# Substitutions in an antibody Fv against FlgB

The target was the flagellar basal body rod protein FlgB from Mesoaciditoga lauensis.

Target sequence: MFQGIDLLQSAMGVSSLTNQVIANNIANADTPNFKASYVAAQVQSNPERVEGQVITDTSTSISNDGNNVDINQQMALLAENTIKYETLTLLTSMSFKRYSDVLTNV

Starting Fv, with each chain numbered sequentially: VH: EVQLQQSGTVLARPGTSVKMSCKASGYTSTLYFFHWVKQRPGQGLEWIGSILAGFDVTNYKQKFKGKAKLTAVTSASTAYMEVNSLTNEDSAVYYCTRSGLTMRMDYWGQGTLVTVSA VL: DIQMTQTTSSLSASLGDRVTIGCRASQDIGYVVNWYQQKPDGAVRLLIYYVTLLHSGVPSRFSGSGSGTHFSLTISNLEQEDIGTYFCHQFRNLLWTFGSGTKLEIK

The predicted pose of the binder on its target:
């Protein structure tokens, strides 16, 4: 088994969850009393993997209606996470290619 | 904290090669890139290429394919760049920098000055 | 390839001023822009990532804005240590280009 595939796959899963959470924040930028959420990620062992936890920030309000979504910040975080996902996809593809190369060059 | 230490100044003759190093210290990370950036005197920054530590996967700017070669020794946390067939156009400061997967280049080396003269 | 244009190559300002440095992309790149400062001695550091996110340890007088094709770095309350050259950087598709830089001087 290629070591690290669980790490890459779990990281892609957490990145996908992060996209959903950020998209939900953005969709609710005008929703009264809405509080933004984020994903806290931790690397675990046995097997080495990334796990994510959705956390809601209830401590601040940046608008009259109790909403704390900063739309410009959320758009930037979405772009950052999109790049992360694309990079992980590329790395996963390269890991599969390495196995293919070994099998064909025996 | 993470620090990038680059090899020292190189005085080289045209037609030769130079190999420079960039050593990361401070902690080990699972997945990160080393990136190399060129700056000629009085000029801006120009990306050369990137290498993913541990996987020996490289990506180059087209003009540097065949001109620059990136390698890494993961156990030593060290990246290398070799620039071949030196000309006066290669006289520059070469920076290494590091990023995680989101291409945030948060640590930069001090630069390696390469001077090519007859 | 995506070109990054910084039309102002040099800028003089006084201590305490508010300074804005612009950068334009040749096509829509969303939020895929970082800003870097190069000190006169050559040292480079990250200031802003993904247009608006402030890097750890960077003073809050630095801020960024924009999206798509037009981007700005703003320095409020200019200080002597802010002398240097400022570069925008795009990295869409993992193919990188830098703007030509804007040199900031204190008069």
């Amino acid at each position: 088994m290629f070591q690290g595939i669980d790490l890459l796959q779990s990281a892609m899963g957490v990145s996908s969850l992060t996209n959903q959470v950020i998209a939900n924040n953005i969709a609710n930028a005008d929703t009264p009393n809405f509080k933004a959420s984020y994903v806290a990620a931790q690397v675990q062992s046995n097997p080495e993997r990334v796990e994510g936890q959705v956390i809601t920030d209830t401590s601040t309000s940046i608008s009259n209606d109790g909403n704390n979504v900063d739309i410009n910040q959320q758009m930037a975080l979405l772009a950052e996470n999109t790049i992360k996902y694309e990079t992980l996809t590329l790395l996963t593809s390269m890991s599969f290619k390495r196995y293919s190369d070994v099998l064909t060059n025996v | 904290e993470v620090q990038l230490q680059q090899s020292g100044t190189v005085l080289a003759r045209p037609g030769t090669s130079v190999k420079m190093s960039c050593k990361a210290s401070g902690y080990t990370s699972t997945l990160y890139f080393f990136h190399w950036v060129k700056q000629r005197p009085g000029q801006g920054l120009e990306w050369i290429g990137s290498i993913l530590a541990g996987f020996d996967v490289t990506n180059y700017k087209q003009k540097f394919k065949g001109k620059a070669k990136l390698t890494a020794v993961t156990s030593a946390s060290t990246a290398y760049m070799e620039v071949n067939s030196l000309t006066n156009e290669d006289s520059a400061v070469y920076y290494c920098t590091r990023s995680g997967l989101t291409m945030r280049m948060d640590y930069w080396g001090q630069g390696t000055l390469v001077t090519v003269s007859a | 390839d995506i070109q990054m244009t910084q039309t102002t190559s040099s800028l003089s300002a006084s201590l305490g001023d508010r300074v804005t440095i612009g950068c334009r992309a040749s096509q829509d790149i969303g939020y895929v822009v970082n800003w870097y400062q190069q000190k006169p001695d050559g040292a480079v550091r990250l200031l802003i990532y993904y247009v608006t996110l402030l890097h750890s340890g960077v003073p809050s007088r630095f801020s960024g804005s924009g999206s798509g094709t037009h981007f700005s770095l703003t320095i409020s309350n200019l200080e002597q240590e802010d002398i240097g050259t400022y570069f925008c950087h795009q990295f869409r598709n993992l193919l990188w280009t830098f703007g030509s830089g804007t040199k900031l001087e204190i008069k």

All structures and binding outcomes here are computed predictions, with no measurements behind them.

## Heavy Thr102Ile and light Tyr50Glu

Isoleucine in place of heavy Thr102, with glutamate in place of light Tyr50, was predicted to impair binding severely. The threonine had rested against target Glu80 and Lys84, and the tyrosine against Ala79, Glu80 and Ile83. The mutant had no reliable pose. Repulsion between the new glutamate and Glu80 was one possible cause.

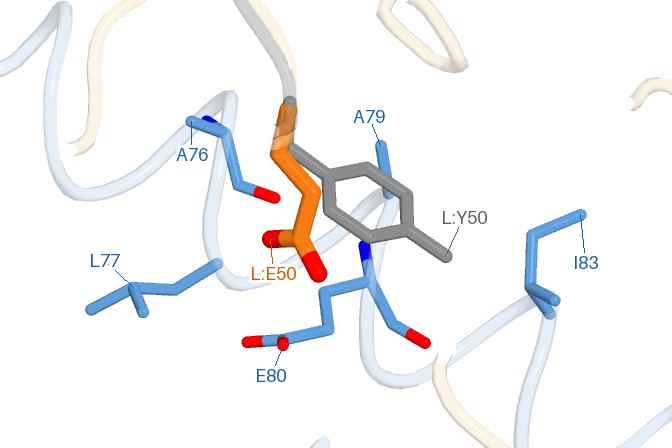
Light Tyr50Glu overlaid on the earlier pose near target Ala79, Glu80 and Ile83, with the old side chain gray, the new one orange and target residues blue. Dashes in these pictures mark polar contacts in a single prediction; a bond that most other predictions lack is treated as absent in the text.

## Light Leu53Thr and Phe91Tyr

Threonine in place of light Leu53 and tyrosine in place of light Phe91 left the ranking about level. Position 53 lost its packing against target Ala76 and Leu77, while position 91 still only grazed Ile83. The pose shifted, and new heavy-chain contacts with target Gly4, Leu7 and Leu91 may have offset the losses.

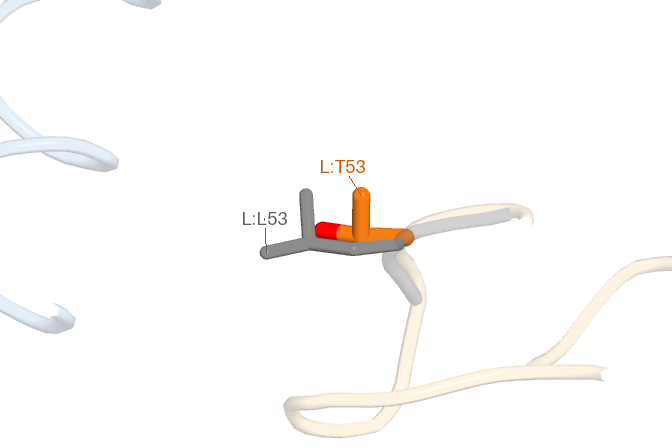
Light Leu53Thr, with the old binder overlaid on the new pose and no target residue close enough to draw.

## Light Thr52Ser

Serine in place of light Thr52 made little difference to predicted binding. Both small side chains in CDR-L2 only brushed target Asn72 and Ala76, so there was probably little to lose.

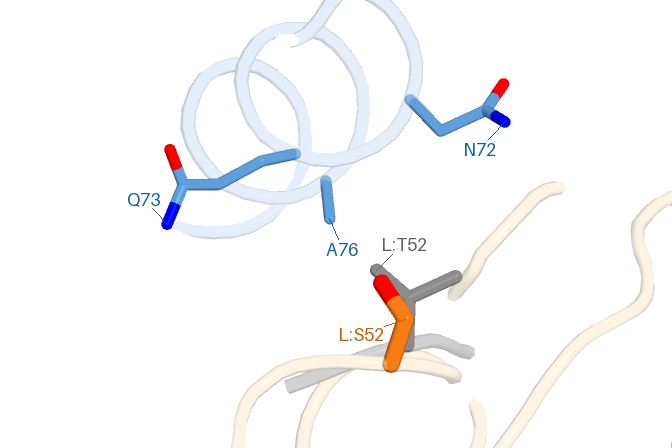
Light Thr52Ser beside target Asn72, Gln73 and Ala76.

## Light Tyr31Gln

With glutamine in place of light Tyr31, the mutant ranked alongside the baseline. The CDR-L1 ring had packed against target Met75 and Ala76, whereas glutamine held no lasting contact. Heavy-chain gains at target Gly4, Leu7 and Leu91 perhaps compensated.

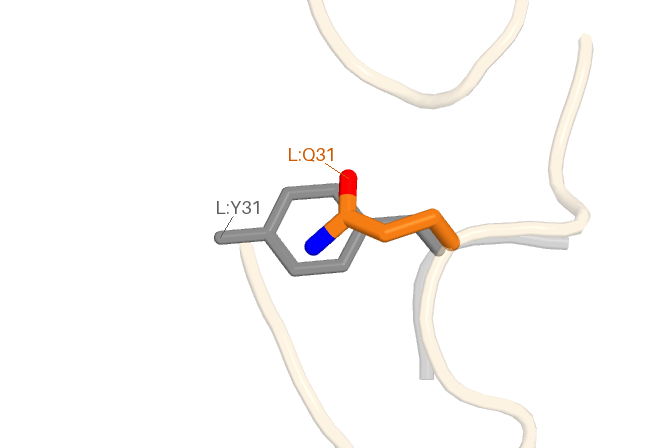
Light Tyr31Gln, with the old binder overlaid on the new pose and no target residue within drawing range.

## Heavy Val57Gly

Glycine in place of heavy Val57 left predicted binding essentially unchanged. Packing against target Met94 faded to a light touch, and heavy Phe55 lost its backbone hydrogen bond to target Arg98. Neither interaction appeared essential.

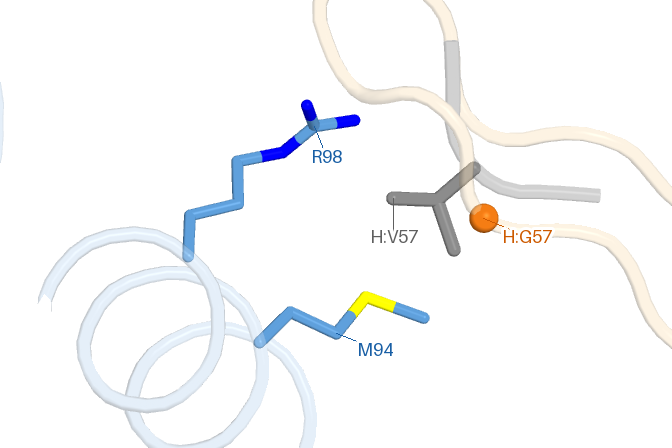
Heavy Val57Gly near target Met94 and Arg98.

## Heavy Thr102Lys and light Leu53Asp

Lysine in place of heavy Thr102, together with aspartate in place of light Leu53, ranked lower and gave no dependable pose. The lysine may have crowded target Lys84, and the aspartate put a charge where leucine had met nonpolar Ala76 and Leu77. Either could have been responsible.

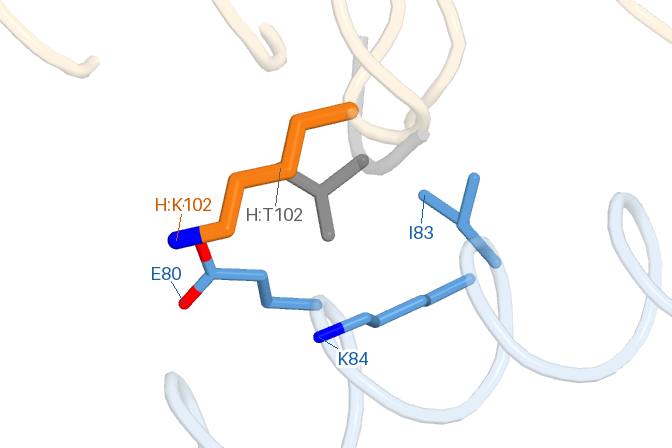
Heavy Thr102Lys near target Glu80, Ile83 and Lys84.

## Heavy Phe33Ser

Serine in place of heavy Phe33 was predicted to impair binding. The CDR-H1 ring had lain against target Thr87, and serine kept no steady contact. Losing so much hydrophobic bulk may have left a gap or loosened the neighboring loops.

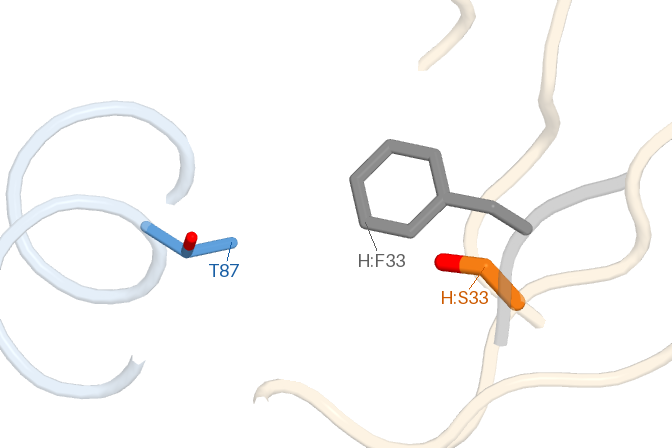
Heavy Phe33Ser beside target Thr87.

## Light Thr52Ile

Isoleucine in place of light Thr52 was predicted to improve binding. It packed against target Asn72 and Ala76, which threonine and serine had only skimmed, suggesting that the larger nonpolar side chain filled spare room along the helix. This mutant became the baseline.

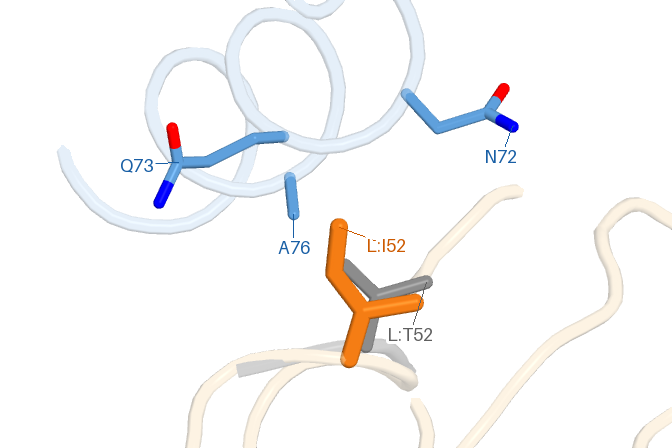
Light Thr52Ile beside target Asn72, Gln73 and Ala76.

## Heavy Leu101Arg and light Tyr31Phe

The mutant with arginine in place of heavy Leu101 and phenylalanine in place of light Tyr31 ranked far lower, with no credible pose. The leucine had packed against target Thr87 and Leu88, and its backbone had hydrogen-bonded to Thr87. The tyrosine had covered Met75, Ala76 and Ala79. Since position 31 had tolerated glutamine, a charge on leucine's largely nonpolar patch seemed the likelier cause.

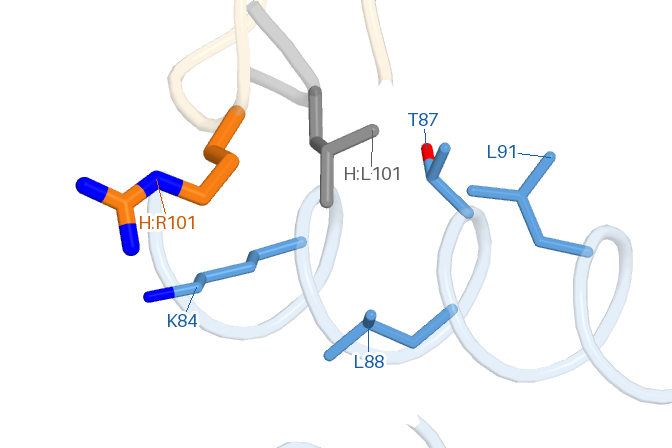
Heavy Leu101Arg overlaid on the earlier pose near target Lys84, Thr87, Leu88 and Leu91.

## Heavy Leu52Ile and light Tyr50Arg

Predicted binding was impaired by isoleucine in place of heavy Leu52 and arginine in place of light Tyr50. Isoleucine still met target Leu91. Arginine packed against Glu80 and Ile83 and formed a salt bridge with Glu80, but lost Ala79. The charge pair may have been a poor trade for the broad ring, though neither substitution was tested alone.

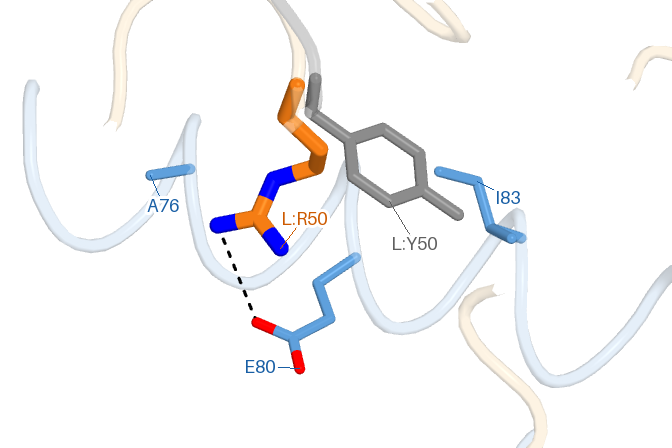
Light Tyr50Arg near target Ala76, Glu80 and Ile83, with the old binder overlaid on the new pose.

## Heavy Phe33Met and Gly54Tyr

Methionine in place of heavy Phe33 and tyrosine in place of heavy Gly54 barely moved the ranking. Position 33 lost target Thr87, while position 54, previously unengaged, packed against and hydrogen-bonded to Gln3. The two may have cancelled, or methionine may have retained useful bulk that serine lacked.

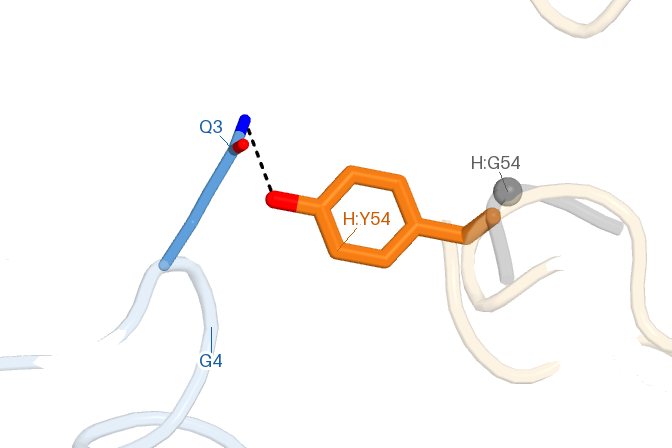
Heavy Gly54Tyr near target Gln3 and Gly4, with the old binder overlaid on the new pose.

## Heavy Met105Asp and light Ile52Thr

Aspartate in place of heavy Met105, with threonine in place of light Ile52, ranked lower. The reversion gave up the packing against target Asn72 and Ala76, which probably explained at least part of the drop. Neither residue at 105 engaged the target steadily, but heavy Leu101 lost its backbone hydrogen bond to Thr87.

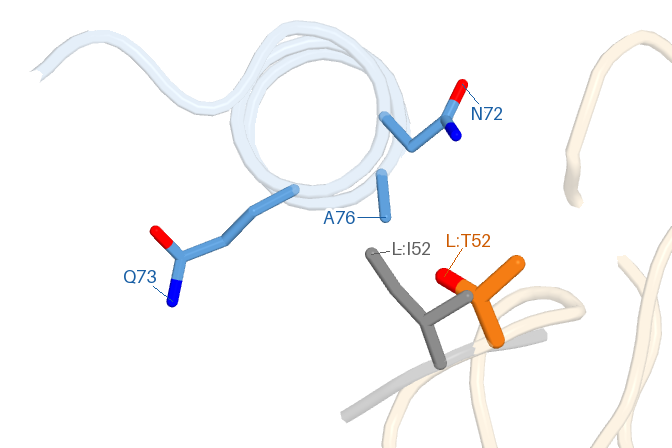
Light Ile52Thr beside target Asn72, Gln73 and Ala76.

## Heavy Val57Ala and light Leu53Asn

Alanine in place of heavy Val57 and asparagine in place of light Leu53 were together predicted to improve binding. Alanine still packed against target Met94, while asparagine only brushed Ala76, where leucine had packed. These contacts did not explain the gain. Both substitutions entered the baseline.

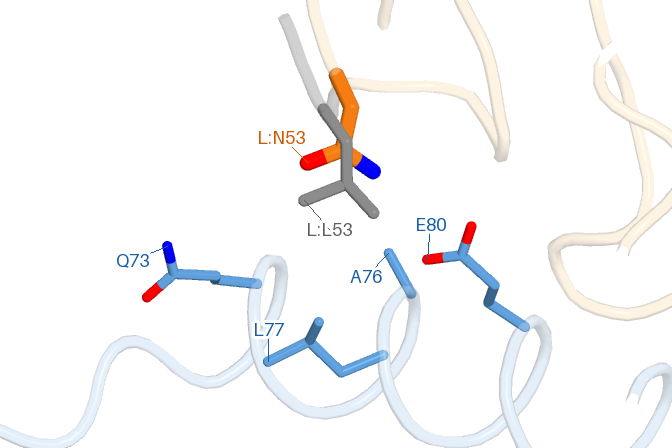
Light Leu53Asn near target Gln73, Ala76, Leu77 and Glu80.

## Heavy Phe55Glu and Thr102Phe

With glutamate in place of heavy Phe55 and phenylalanine in place of heavy Thr102, the ranking fell far lower. Position 55 went from grazing target Ser95 and Arg98 to a salt bridge with Arg98. Position 102 still packed against Glu80 and Lys84, but lost threonine's hydrogen bond to Glu80. That loss may have mattered, and new contacts at target Ile83 and Glu86 did not rescue the mutant.

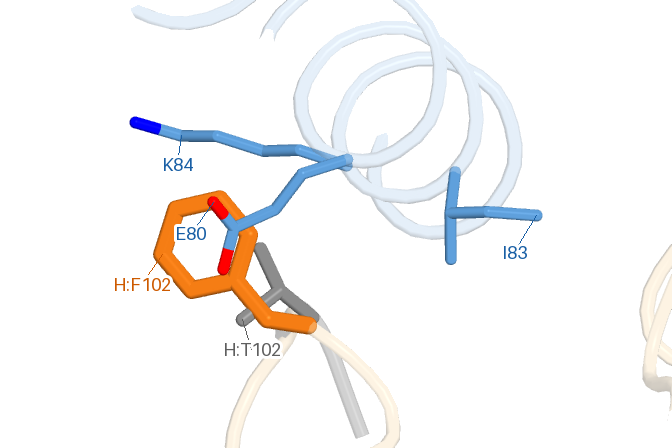
Heavy Thr102Phe near target Glu80, Ile83 and Lys84.

## Heavy Phe55Met and light Val32Ile

Methionine in place of heavy Phe55, paired with isoleucine in place of light Val32, ranked higher. Methionine lightly touched target Leu91 as well as Ser95 and Arg98, and isoleucine kept valine's packing against Ile83. A snugger nonpolar fit at either site was plausible, though the contacts changed little. Both were carried forward.

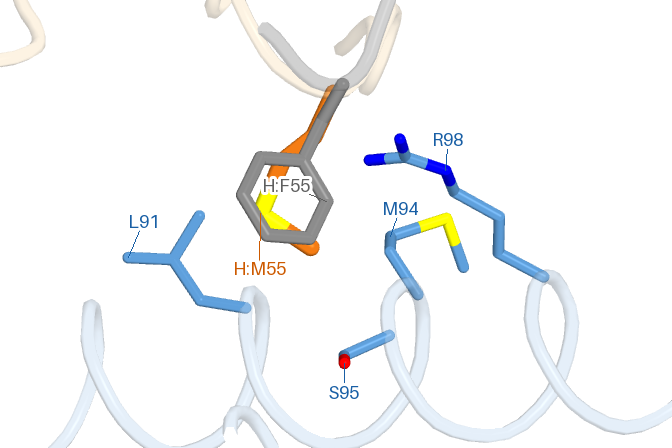
Heavy Phe55Met near target Leu91, Met94, Ser95 and Arg98.

## Heavy Leu52Lys and Ser99Thr

Lysine in place of heavy Leu52 and threonine in place of heavy Ser99 were predicted to impair binding. Lysine still lay against target Leu91, and position 99 stayed out of steady contact. However, heavy Leu101 lost its packing on Thr87, and heavy Thr102 and Arg104 lost their hydrogen bond and salt bridge to Glu80. Either substitution might have disturbed CDR-H3.

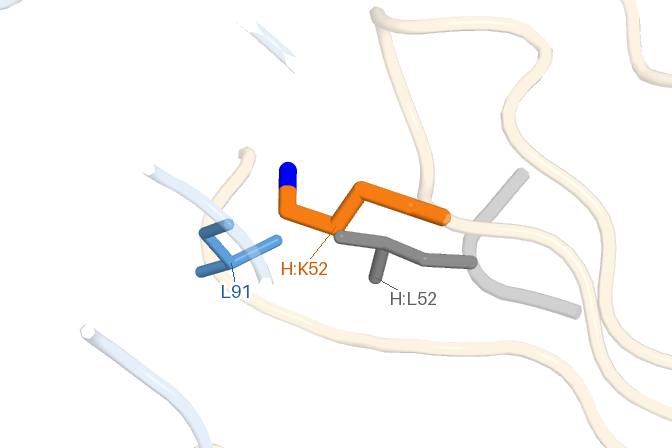
Heavy Leu52Lys beside target Leu91.

## The resulting design

The best design carried heavy Met55 and Ala57 and light Ile32, Ile52 and Asn53. It ranked far higher than the start, with moderate confidence in its predicted interface.

Final sequence: VH: EVQLQQSGTVLARPGTSVKMSCKASGYTSTLYFFHWVKQRPGQGLEWIGSILAGMDATNYKQKFKGKAKLTAVTSASTAYMEVNSLTNEDSAVYYCTRSGLTMRMDYWGQGTLVTVSA VL: DIQMTQTTSSLSASLGDRVTIGCRASQDIGYIVNWYQQKPDGAVRLLIYYVINLHSGVPSRFSGSGSGTHFSLTISNLEQEDIGTYFCHQFRNLLWTFGSGTKLEIK

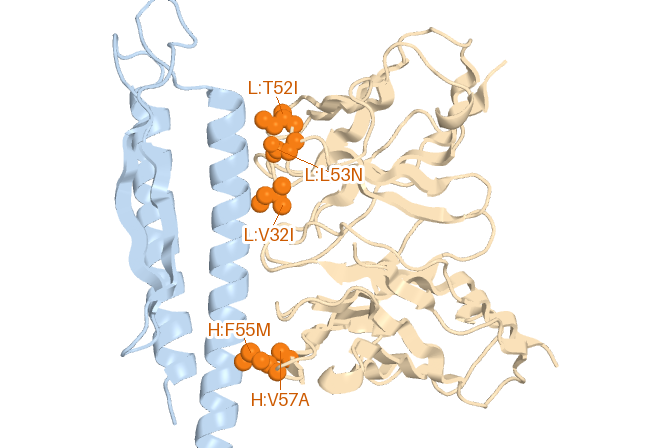
The final complex, with the target pale blue, the binder pale orange and side chains that differ from the start as orange spheres.

## What FlgB wanted from a binder

The predictions favored mostly nonpolar packing along the helical surface from target Asn72 to Met94. On the light chain, Ile52 covered target Asn72, Gln73 and Ala76, and outperformed threonine as a single substitution. Light Tyr50 spanned Ala79, Glu80 and Ile83, with light Ile32 and Phe91 also on Ile83. Light Tyr31 hydrogen-bonded to Asn72, although glutamine had been tolerated earlier.

On the heavy chain, the models favored hydrophobic bulk at Phe33 and Leu101 around target Thr87, leucine at 52 against Leu91, and room for a small alanine against Met94. Target Glu80 was the polar anchor, taking a hydrogen bond from heavy Thr102 and a salt bridge from heavy Arg104.

The predictions argued against serine at heavy 33, replacing heavy Thr102, and putting charges on nonpolar contacts. The last two lessons rested on paired substitutions, so individual blame remained uncertain. Still, every mutant that introduced a charged residue ranked lower, even when it gained a salt bridge.